User: What is the starting design, and how does it sit on its target?

Model: It is a 64-residue minibinder against NAP1-related protein 2 from Pentapetalae.

Target: MVAEKGKKAKLEEKGVEENSEQIDGALVFSIEKLQEIQDELEKINEEASEKVLEVEQKYNELRKPVYDKRHDIIKSIPDFWLTAFLSHPVLGELLTEEDQKIFKHINSLEVEDCKDLKSGYSITFNFNRNPYFEDTKLTKTFTFLDEGIKITATQIKWKEDMGLPNGVNHEKKGNKRQFVEERFVYHTC

Starting binder: PSIRYQAILIIADYLIRYLRRRAARGDRRARRDAAYLEALKRRYRKNPSAEEEIVDMQKEVMRQ

Predicted structure:
């Protein structure tokens, strides 16, 4: 390609106008060349993205034992998470009295390490046994999709003494509890 | 140091981890925001009386 076209392109043809067929051909070659350069840039960008991911994964592993140490210290502080959320200037304004009763039972907050960091983010609230629900873990998962972020959360298995009689439509009767779940899970992220 | 101080730092950590997961997918805004929140966290550690910037940034991230 270059040898044949190079002769024509490197010869300064003195005022010779190229017909529309020849102009179309030169444009096509230029666009094809441009595409080749764009592909080369994308290859570099892809390699850069792989290195960033490798670094993030490495330091996630290094942080794990440090988070474990932090958890151990936090576990020795009575009502730490309740106090922390109440003390936080943004989160403290969002907690109702009912939320506070539930948050008293939080043992820890953990971020699940997905081996594929691109696919999502998941945060888990671990609870001590409590009078409000059967679950010991409430998890909120953010799944990263092409169309956006999909949020899913644990369906809380409320205990009967939460004021919801058996046989009632829990979703309708539980509007207040669904609101608590949304604040509880929504605002921790 | 108080529980408030630790709460602001711990929430910053959770938000940075969230932003870094978005950045790993190629979200450049999230990458920039994670770096900024890291810097605000370091400044707050050196001057705990100046919490407004880091709290405002945390609020902004939570709204996203």
């Amino acid at each position: 390609m270059v040898a044949e076209k190079g002769k024509k392109a490197k010869l300064e043809e003195k005022g010779v106008e190229e017909n529309s067929e020849q102009i179309d051909g030169a444009l096509v070659f230029s666009i094809e060349k441009l595409q080749e350069i764009q592909d080369e840039l994308e290859k570099i960008n892809e390699e850069a993205s792989e290195k960033v991911l490798e670094v993030e994964q490495k330091y996630n592993e290094l942080r794990k034992p440090v988070y474990d140490k932090r958890h151990d210290i936090i576990k020795s502080i009575p009502d730490f998470w309740l106090t922390a959320f109440l003390s936080h200037p943004v989160l403290g304004e969002l907690l109702t009295e009912e939320d506070q009763k539930i948050f008293k039972h939080i043992n820890s907050l953990e971020v699940e390490d997905c081996k594929d960091l691109k696919s999502g983010y998941s945060i888990t609230f671990n609870f001590n046994r409590n009078p409000y629900f059967e679950d010991t873990k409430l998890t909120k998962t953010f799944t990263f999709l092409d169309e956006g972020i999909k949020i899913t959360a644990t369906q809380i298995k409320w205990k009967e003494d939460m004021g919801l009689p058996n046989g009632v439509n829990h979703e309708k009767k539980g509007n207040k509890r669904q609101f608590v779940e949304e604040r509880f899970v929504y605002h921790t992220c | 140091p108080s529980i408030r101080y630790q709460a602001i730092l711990i929430i910053a950590d959770y938000l940075i981890r969230y932003l870094r997961r978005r950045a790993a997918r190629g979200d450049r805004r999230a990458r920039r925001d994670a770096a900024y929140l890291e810097a605000l966290k370091r400044r707050y550690r050196k001057n705990p009386s100046a919490e407004e910037e880091i709290v405002d940034m945390q609020k902004e991230v939570m709204r996203q």

Every structure and outcome here is a prediction, with no binding measurements behind it. The binder's first helix makes most of the contacts. Its Ile10, Ile11 and Tyr14 lie against a largely hydrophobic target surface that includes Phe80, Trp81, Leu91 and Leu109, while its Asp13 pairs with target Arg70. The third helix rests on the target's stretch from His88 to Leu91.

User: What consequence do I11T and R31Y have for binding?

Model: Essentially none is predicted, so the start remains the working design. The smaller, polar Thr11 keeps target His88 but loses Leu91, and binder Tyr14 loses a backbone hydrogen bond, apparently at little cost. Neither residue at binder position 31 touches the target steadily.

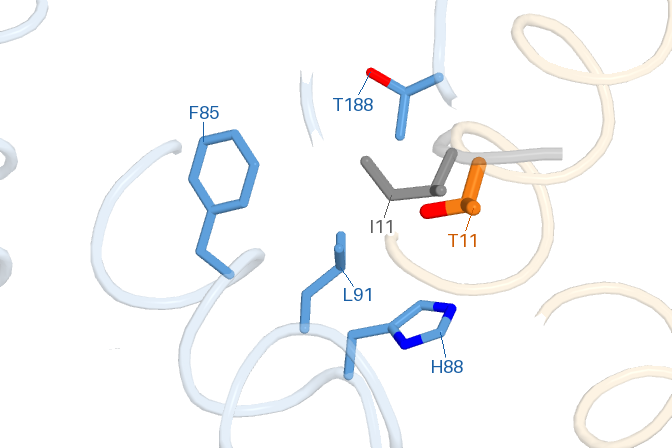
I11T near target Phe85, His88 and Leu91, with the old side chain gray, the new one orange and target residues blue. Throughout, dashed lines are the polar contacts of just the one model drawn; only those that persist from model to model count as bonds in the text.

User: Suppose I3H and R25G were present. Would this be a poorer binder?

Model: No, a better one by prediction, and it becomes the working design. His3 keeps only target Thr83, and Gly25 gives up arginine's contacts with target Phe144, Leu145 and Asp146. However, binder Ala7, Ile11 and Tyr14 gain target His88, Phe85 and Trp81, respectively. The middle of the helix may seat better, though neither change can be credited alone.

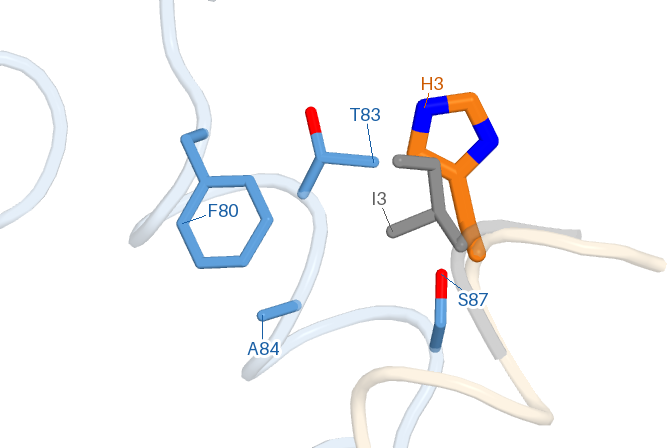
I3H near target Phe80, Thr83, Ala84 and Ser87.

User: Would a mutant with R17K, Y18I, R21Q and K59R be a stronger or weaker candidate?

Model: Stronger, the predictions suggest, so these changes also join the working design. Lys17 hydrogen-bonds to target Val111's backbone and avoids arginine's closeness to the like-charged target Arg70. Ile18 nestles against target Val111, Tyr121 and Ile123, a greasy strand surface suited to its branched shape. Gln21 keeps fewer contacts, lying on target Asp113 and Tyr121, and Arg59 stays on target Val90. Less repulsion and snugger packing may both contribute.

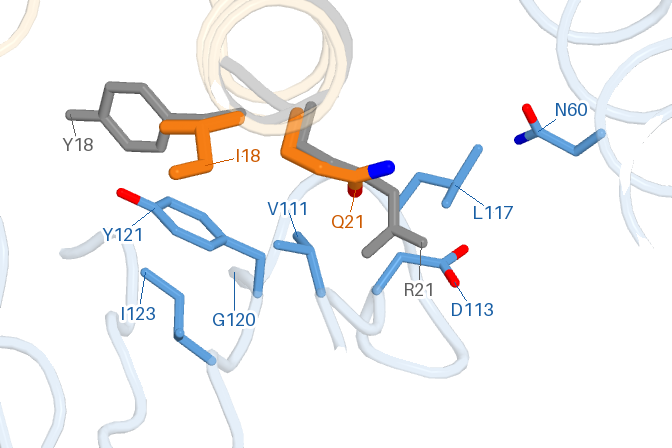
R21Q and Y18I near target Val111, Asp113, Tyr121 and Ile123.

User: What do H3L and K17L do to binding?

Model: Predicted binding is about unchanged, and neither is kept. Leu3 adds target Phe80, Ala84 and Ser87, while Leu17 still touches target Val111 but cannot make lysine's hydrogen bond. Gains and losses may cancel, or both positions may be tolerant.

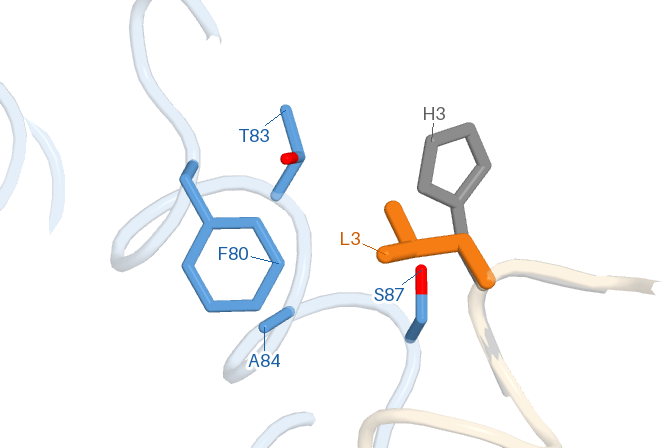
H3L near target Phe80, Thr83, Ala84 and Ser87.

User: With V55E and M62V, would this be a poorer binder?

Model: Yes, a poorer one by prediction. Glu55 still meets target Pro89, and Val62 still meets target Val90 and Leu91, but a charge and a shorter side chain may cover that nonpolar patch less well. Binder Ile11 also loses target Phe85, and binder Arg31 loses a salt bridge to target Glu56, although another forms elsewhere.

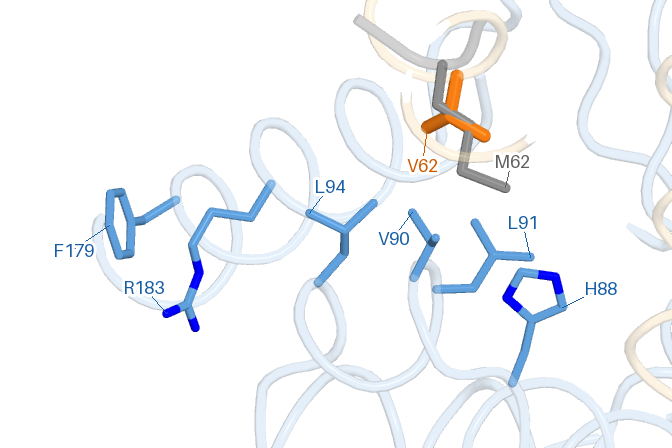
M62V near target His88, Val90 and Leu91.

User: Would the R4M and R59Y mutant be stronger or weaker?

Model: Weaker, it seems from the model, and it binds in a different pose. Met4 moves from target Pro89 to Ser87 and His88, while Tyr59 leaves target Val90 for Cys189. The arginines may help position the binder on that loop and its neighboring helix.

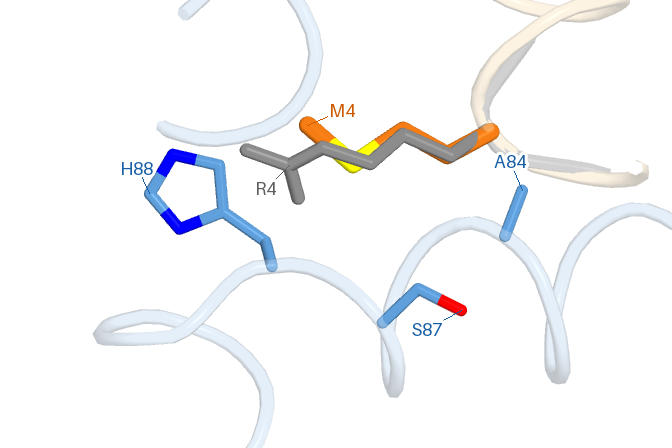
R4M near target Ala84, Ser87 and His88, with the old binder laid onto the new pose.

User: What consequence do I10R, Q21H, R22Y and M62E have?

Model: Predicted binding becomes far weaker. No reliable pose emerges, so only the old contacts offer clues. Arg10 would bring positive charge to target Arg70, Phe80 and Trp81, and Glu62 negative charge to target Val90 and Leu91. The other changes disturb contacts with target Tyr121.

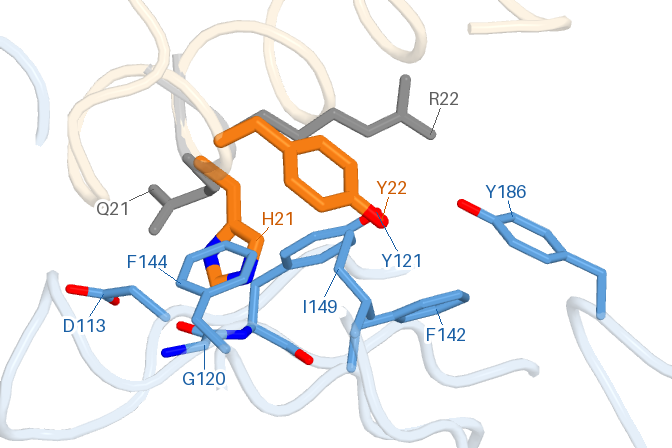
R22Y and Q21H near target Asp113, Tyr121 and Phe144, with the mutant laid onto the earlier pose.

User: Suppose H3Q, K17W, R20W and M62D were present. Would binding suffer?

Model: Yes, severely by prediction, and the binder's placement is uncertain. Trp20 cannot keep arginine's salt bridge with target Glu56, Trp17 adds bulk by target Val111, and Asp62 replaces a hydrophobic contact with a charge. Any of these could contribute, as could Gln3.

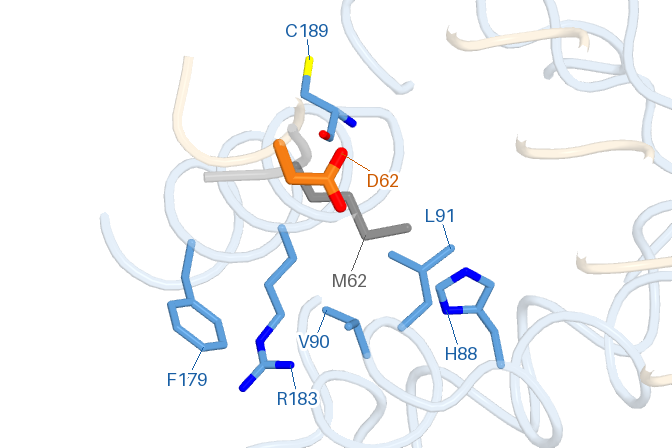
M62D with target His88, Val90 and Leu91.

User: Would R4W with R20I make a stronger or weaker candidate?

Model: Much weaker, the model suggests. Trp4 keeps target Pro89 and adds Ser87. Ile20 still touches target Glu56 but cannot pair with its charge, and binder Arg31 loses its bridge to that residue too. Leaving this acid without either partner is a plausible cause.

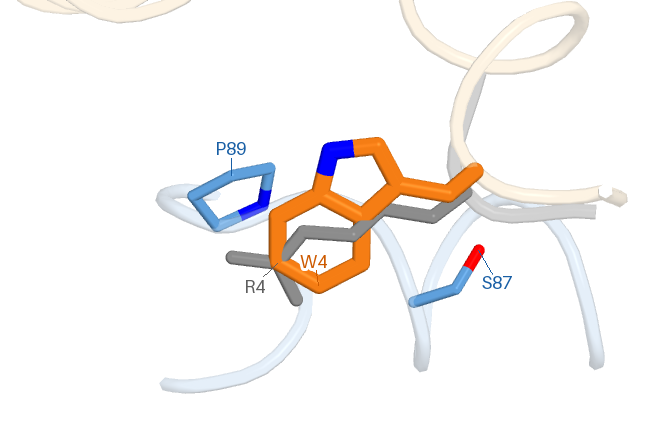
R4W beside target Ser87 and Pro89.

User: How do I10Q and E51W affect binding?

Model: It is predicted to weaken greatly, with no dependable pose. Binder Glu51 only grazes target Pro89, whereas Ile10 sits against target Phe80 and Trp81. A polar amide at that aromatic site is the likelier problem, though the bulky Trp51 cannot be ruled out.

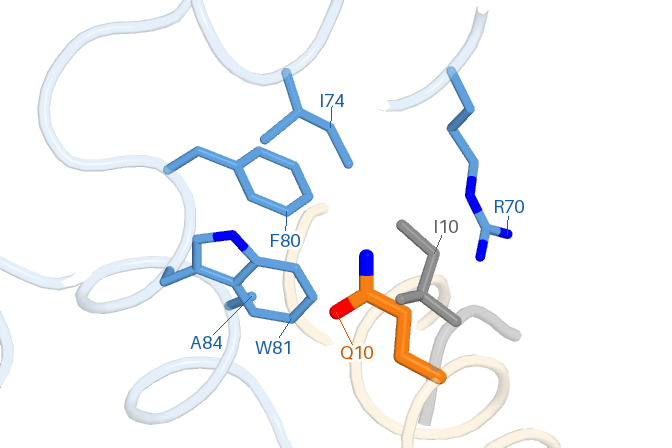
I10Q near target Arg70, Phe80 and Trp81, with the mutant laid onto the earlier pose.

User: Would Y14I, I18Y, Q21R and M62L make this a poorer binder?

Model: Yes, poorer in the prediction, with a shifted pose. Ile14 loses target Trp81 and tyrosine's hydrogen bond to target Leu109. Tyr18 trades target Val111 and Ile123 for Phe142 and Phe144, and Leu62 loses target Leu91. Arg21 gains salt bridges to target Glu56 and Asp113, but these apparently do not compensate, and binder Asp13 loses its bridge to target Arg70.

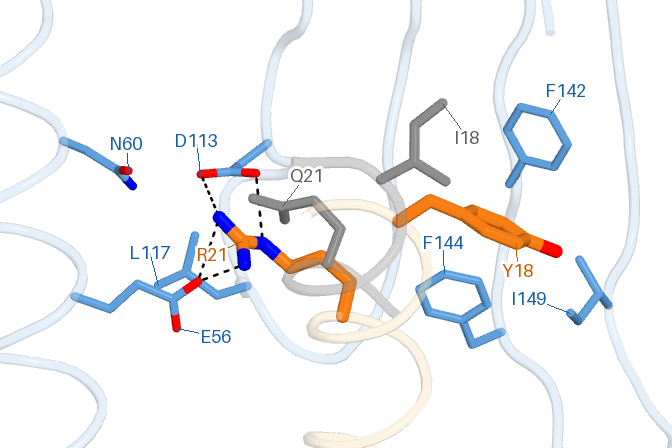
Q21R and I18Y near target Glu56, Asp113, Phe142 and Phe144.

User: Is a mutant with I11L and R22I stronger or weaker?

Model: Weaker, it seems from the prediction. Leu11 keeps target His88 and Leu91 but misses Phe85. Ile22 packs against target Tyr121 and Phe144, giving up arginine's hydrogen bond to that tyrosine. Since threonine at binder position 11 is tolerated in the starting design, the lost bond may matter as much as side-chain shape.

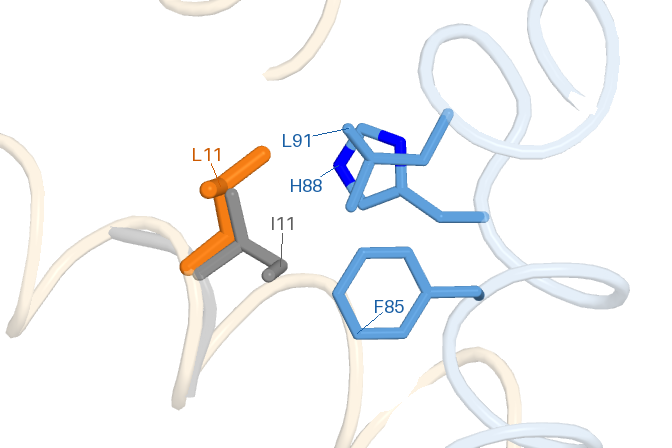
I11L beside target Phe85, His88 and Leu91.

User: What consequence do I10L, I11V, D13R and R22K have?

Model: Modelled binding becomes far weaker, and the pose shifts. Arg13 faces target Arg70, turning attraction into likely repulsion despite a new hydrogen bond to target Tyr67. Leu10 loses target Phe80, Val11 loses target Phe85, and Lys22 no longer bonds to target Tyr121. Binder Tyr14 also comes away from target Trp81 and Leu109.

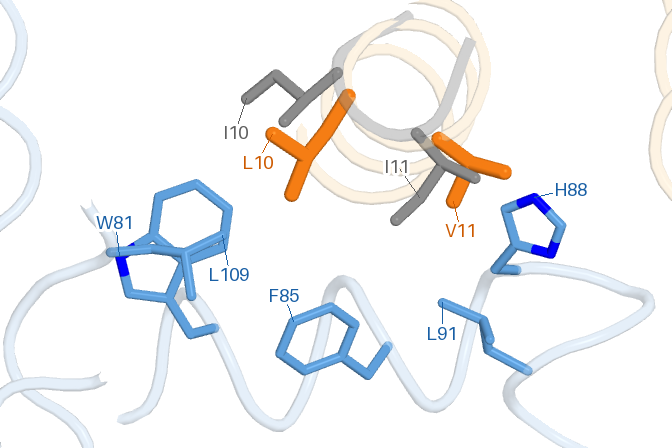
I10L and I11V near target Trp81, Phe85 and Leu91, with the old binder laid onto the new pose.

User: Suppose A7N, I10V, I11T and Q21L were present. Would it bind more poorly?

Model: Yes, far more poorly by prediction. Val10 only brushes target Arg70 and Trp81, and Thr11 retains just target His88. Asn7 swaps target His88 for a hydrogen bond to Ser87, while Leu21 keeps glutamine's partners. Shrinking both isoleucines probably leaves the hydrophobic center underfilled.

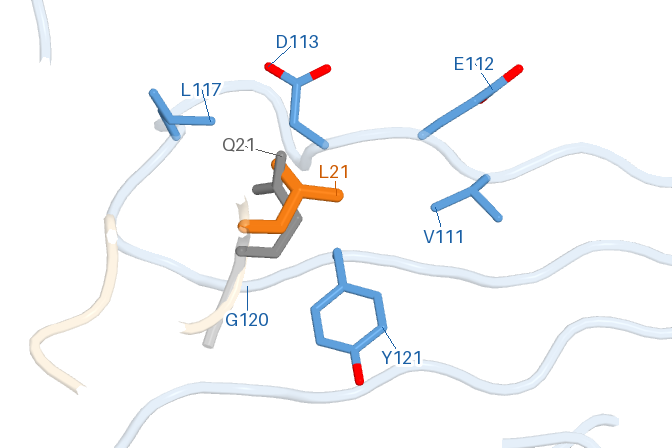
Q21L near target Asp113, Leu117 and Tyr121.

User: Would R4M, D13P, K17R and R22I give a stronger or weaker candidate?

Model: A much weaker one is expected, and no pose is trustworthy. Pro13 removes the partner of target Arg70 and, lacking a backbone amide hydrogen, may bend the main binding helix. Ile22 also cannot hydrogen-bond to target Tyr121. The roles of Met4 and Arg17 are unresolved.

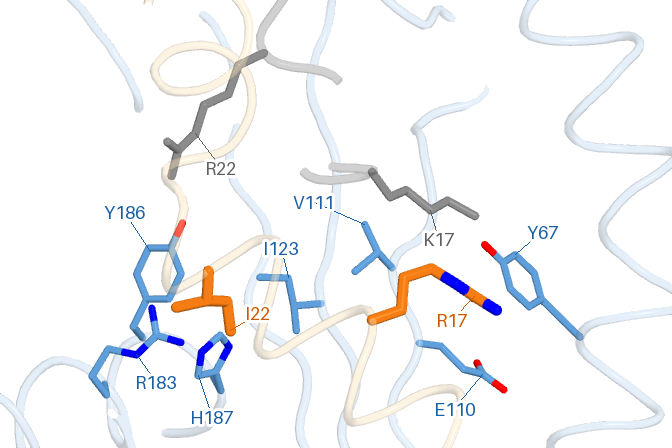
R22I and K17R with target Tyr67, Val111 and Ile123, the mutant laid onto the earlier pose.

User: What do I8F, Y14R, A24I and M62H do to binding?

Model: It becomes far weaker in the model, with the binder displaced. Arg14 keeps only target Val111, losing Trp81 and Leu109. Phe8 leaves target Pro89, and His62 leaves target Val90 and Leu91. Ile24 finds target Val52, Leu53 and Glu56, but that peripheral gain seems unable to offset the central losses.

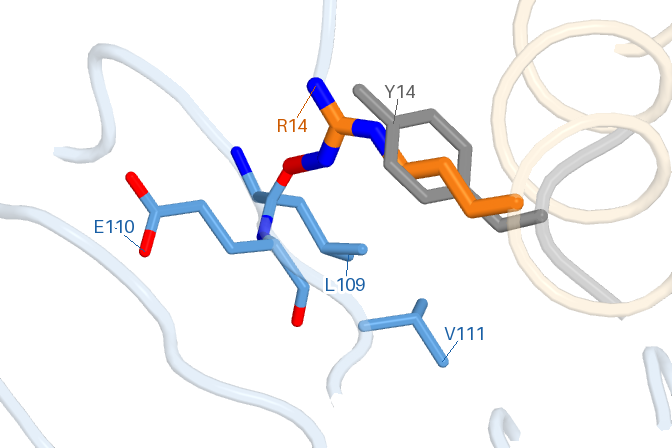
Y14R near target Leu109, Glu110 and Val111, with the old binder laid onto the new pose.

User: With R4E, I11L, D13E and M62E, would this be a poorer binder?

Model: Yes, a far poorer one by prediction, without a credible pose. Glu4 reverses the charge beside target Pro89, and Glu62 puts an acid against target Val90 and Leu91. Leu11 and Glu13 are subtler substitutions, but could alter the fit at target Phe85 and Arg70.

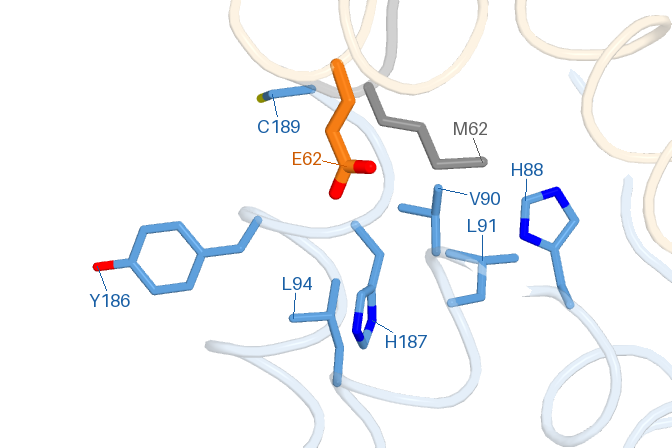
M62E with target His88, Val90, Leu91 and Leu94.

User: Which design comes out best overall?

Model: The working design carrying I3H, R17K, Y18I, R21Q, R25G and K59R. It is predicted to bind better than the start, with a confidently modelled interface.

Final binder: PSHRYQAILIIADYLIKILRQRAAGGDRRARRDAAYLEALKRRYRKNPSAEEEIVDMQREVMRQ

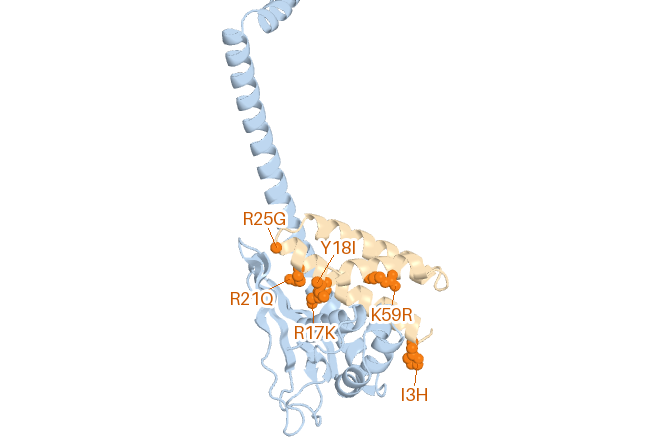
The whole final complex, target pale blue and binder pale orange, with side chains that differ from the start as orange spheres.

User: What does this target want from a binder?

Model: The predictions favor a well-filled hydrophobic center, although every mutant combines changes, so individual roles are inferred. Binder Ile10 suits target Phe80 and Trp81, and Ile11 suits target Phe85, His88 and Leu91. Binder Tyr14 offers a ring for target Trp81 and a hydroxyl for the Leu109 backbone. Branched Ile18 fits the target strands, and flexible, nonpolar Met62 covers target Val90 and Leu91.

Around that center, they favor matched polar partners: binder Asp13 for target Arg70, Arg20 and Arg31 for target Glu56, and Arg22 for target Tyr121. Binder Arg4 is worth keeping by target Pro89, while positions 3 and 17 look more forgiving.

They argue against polar or smaller residues at binder position 10, losing the tyrosine at 14, acids at 62, and positive charge or proline at 13. Extra contacts at the rim do not appear to repay a disturbed center.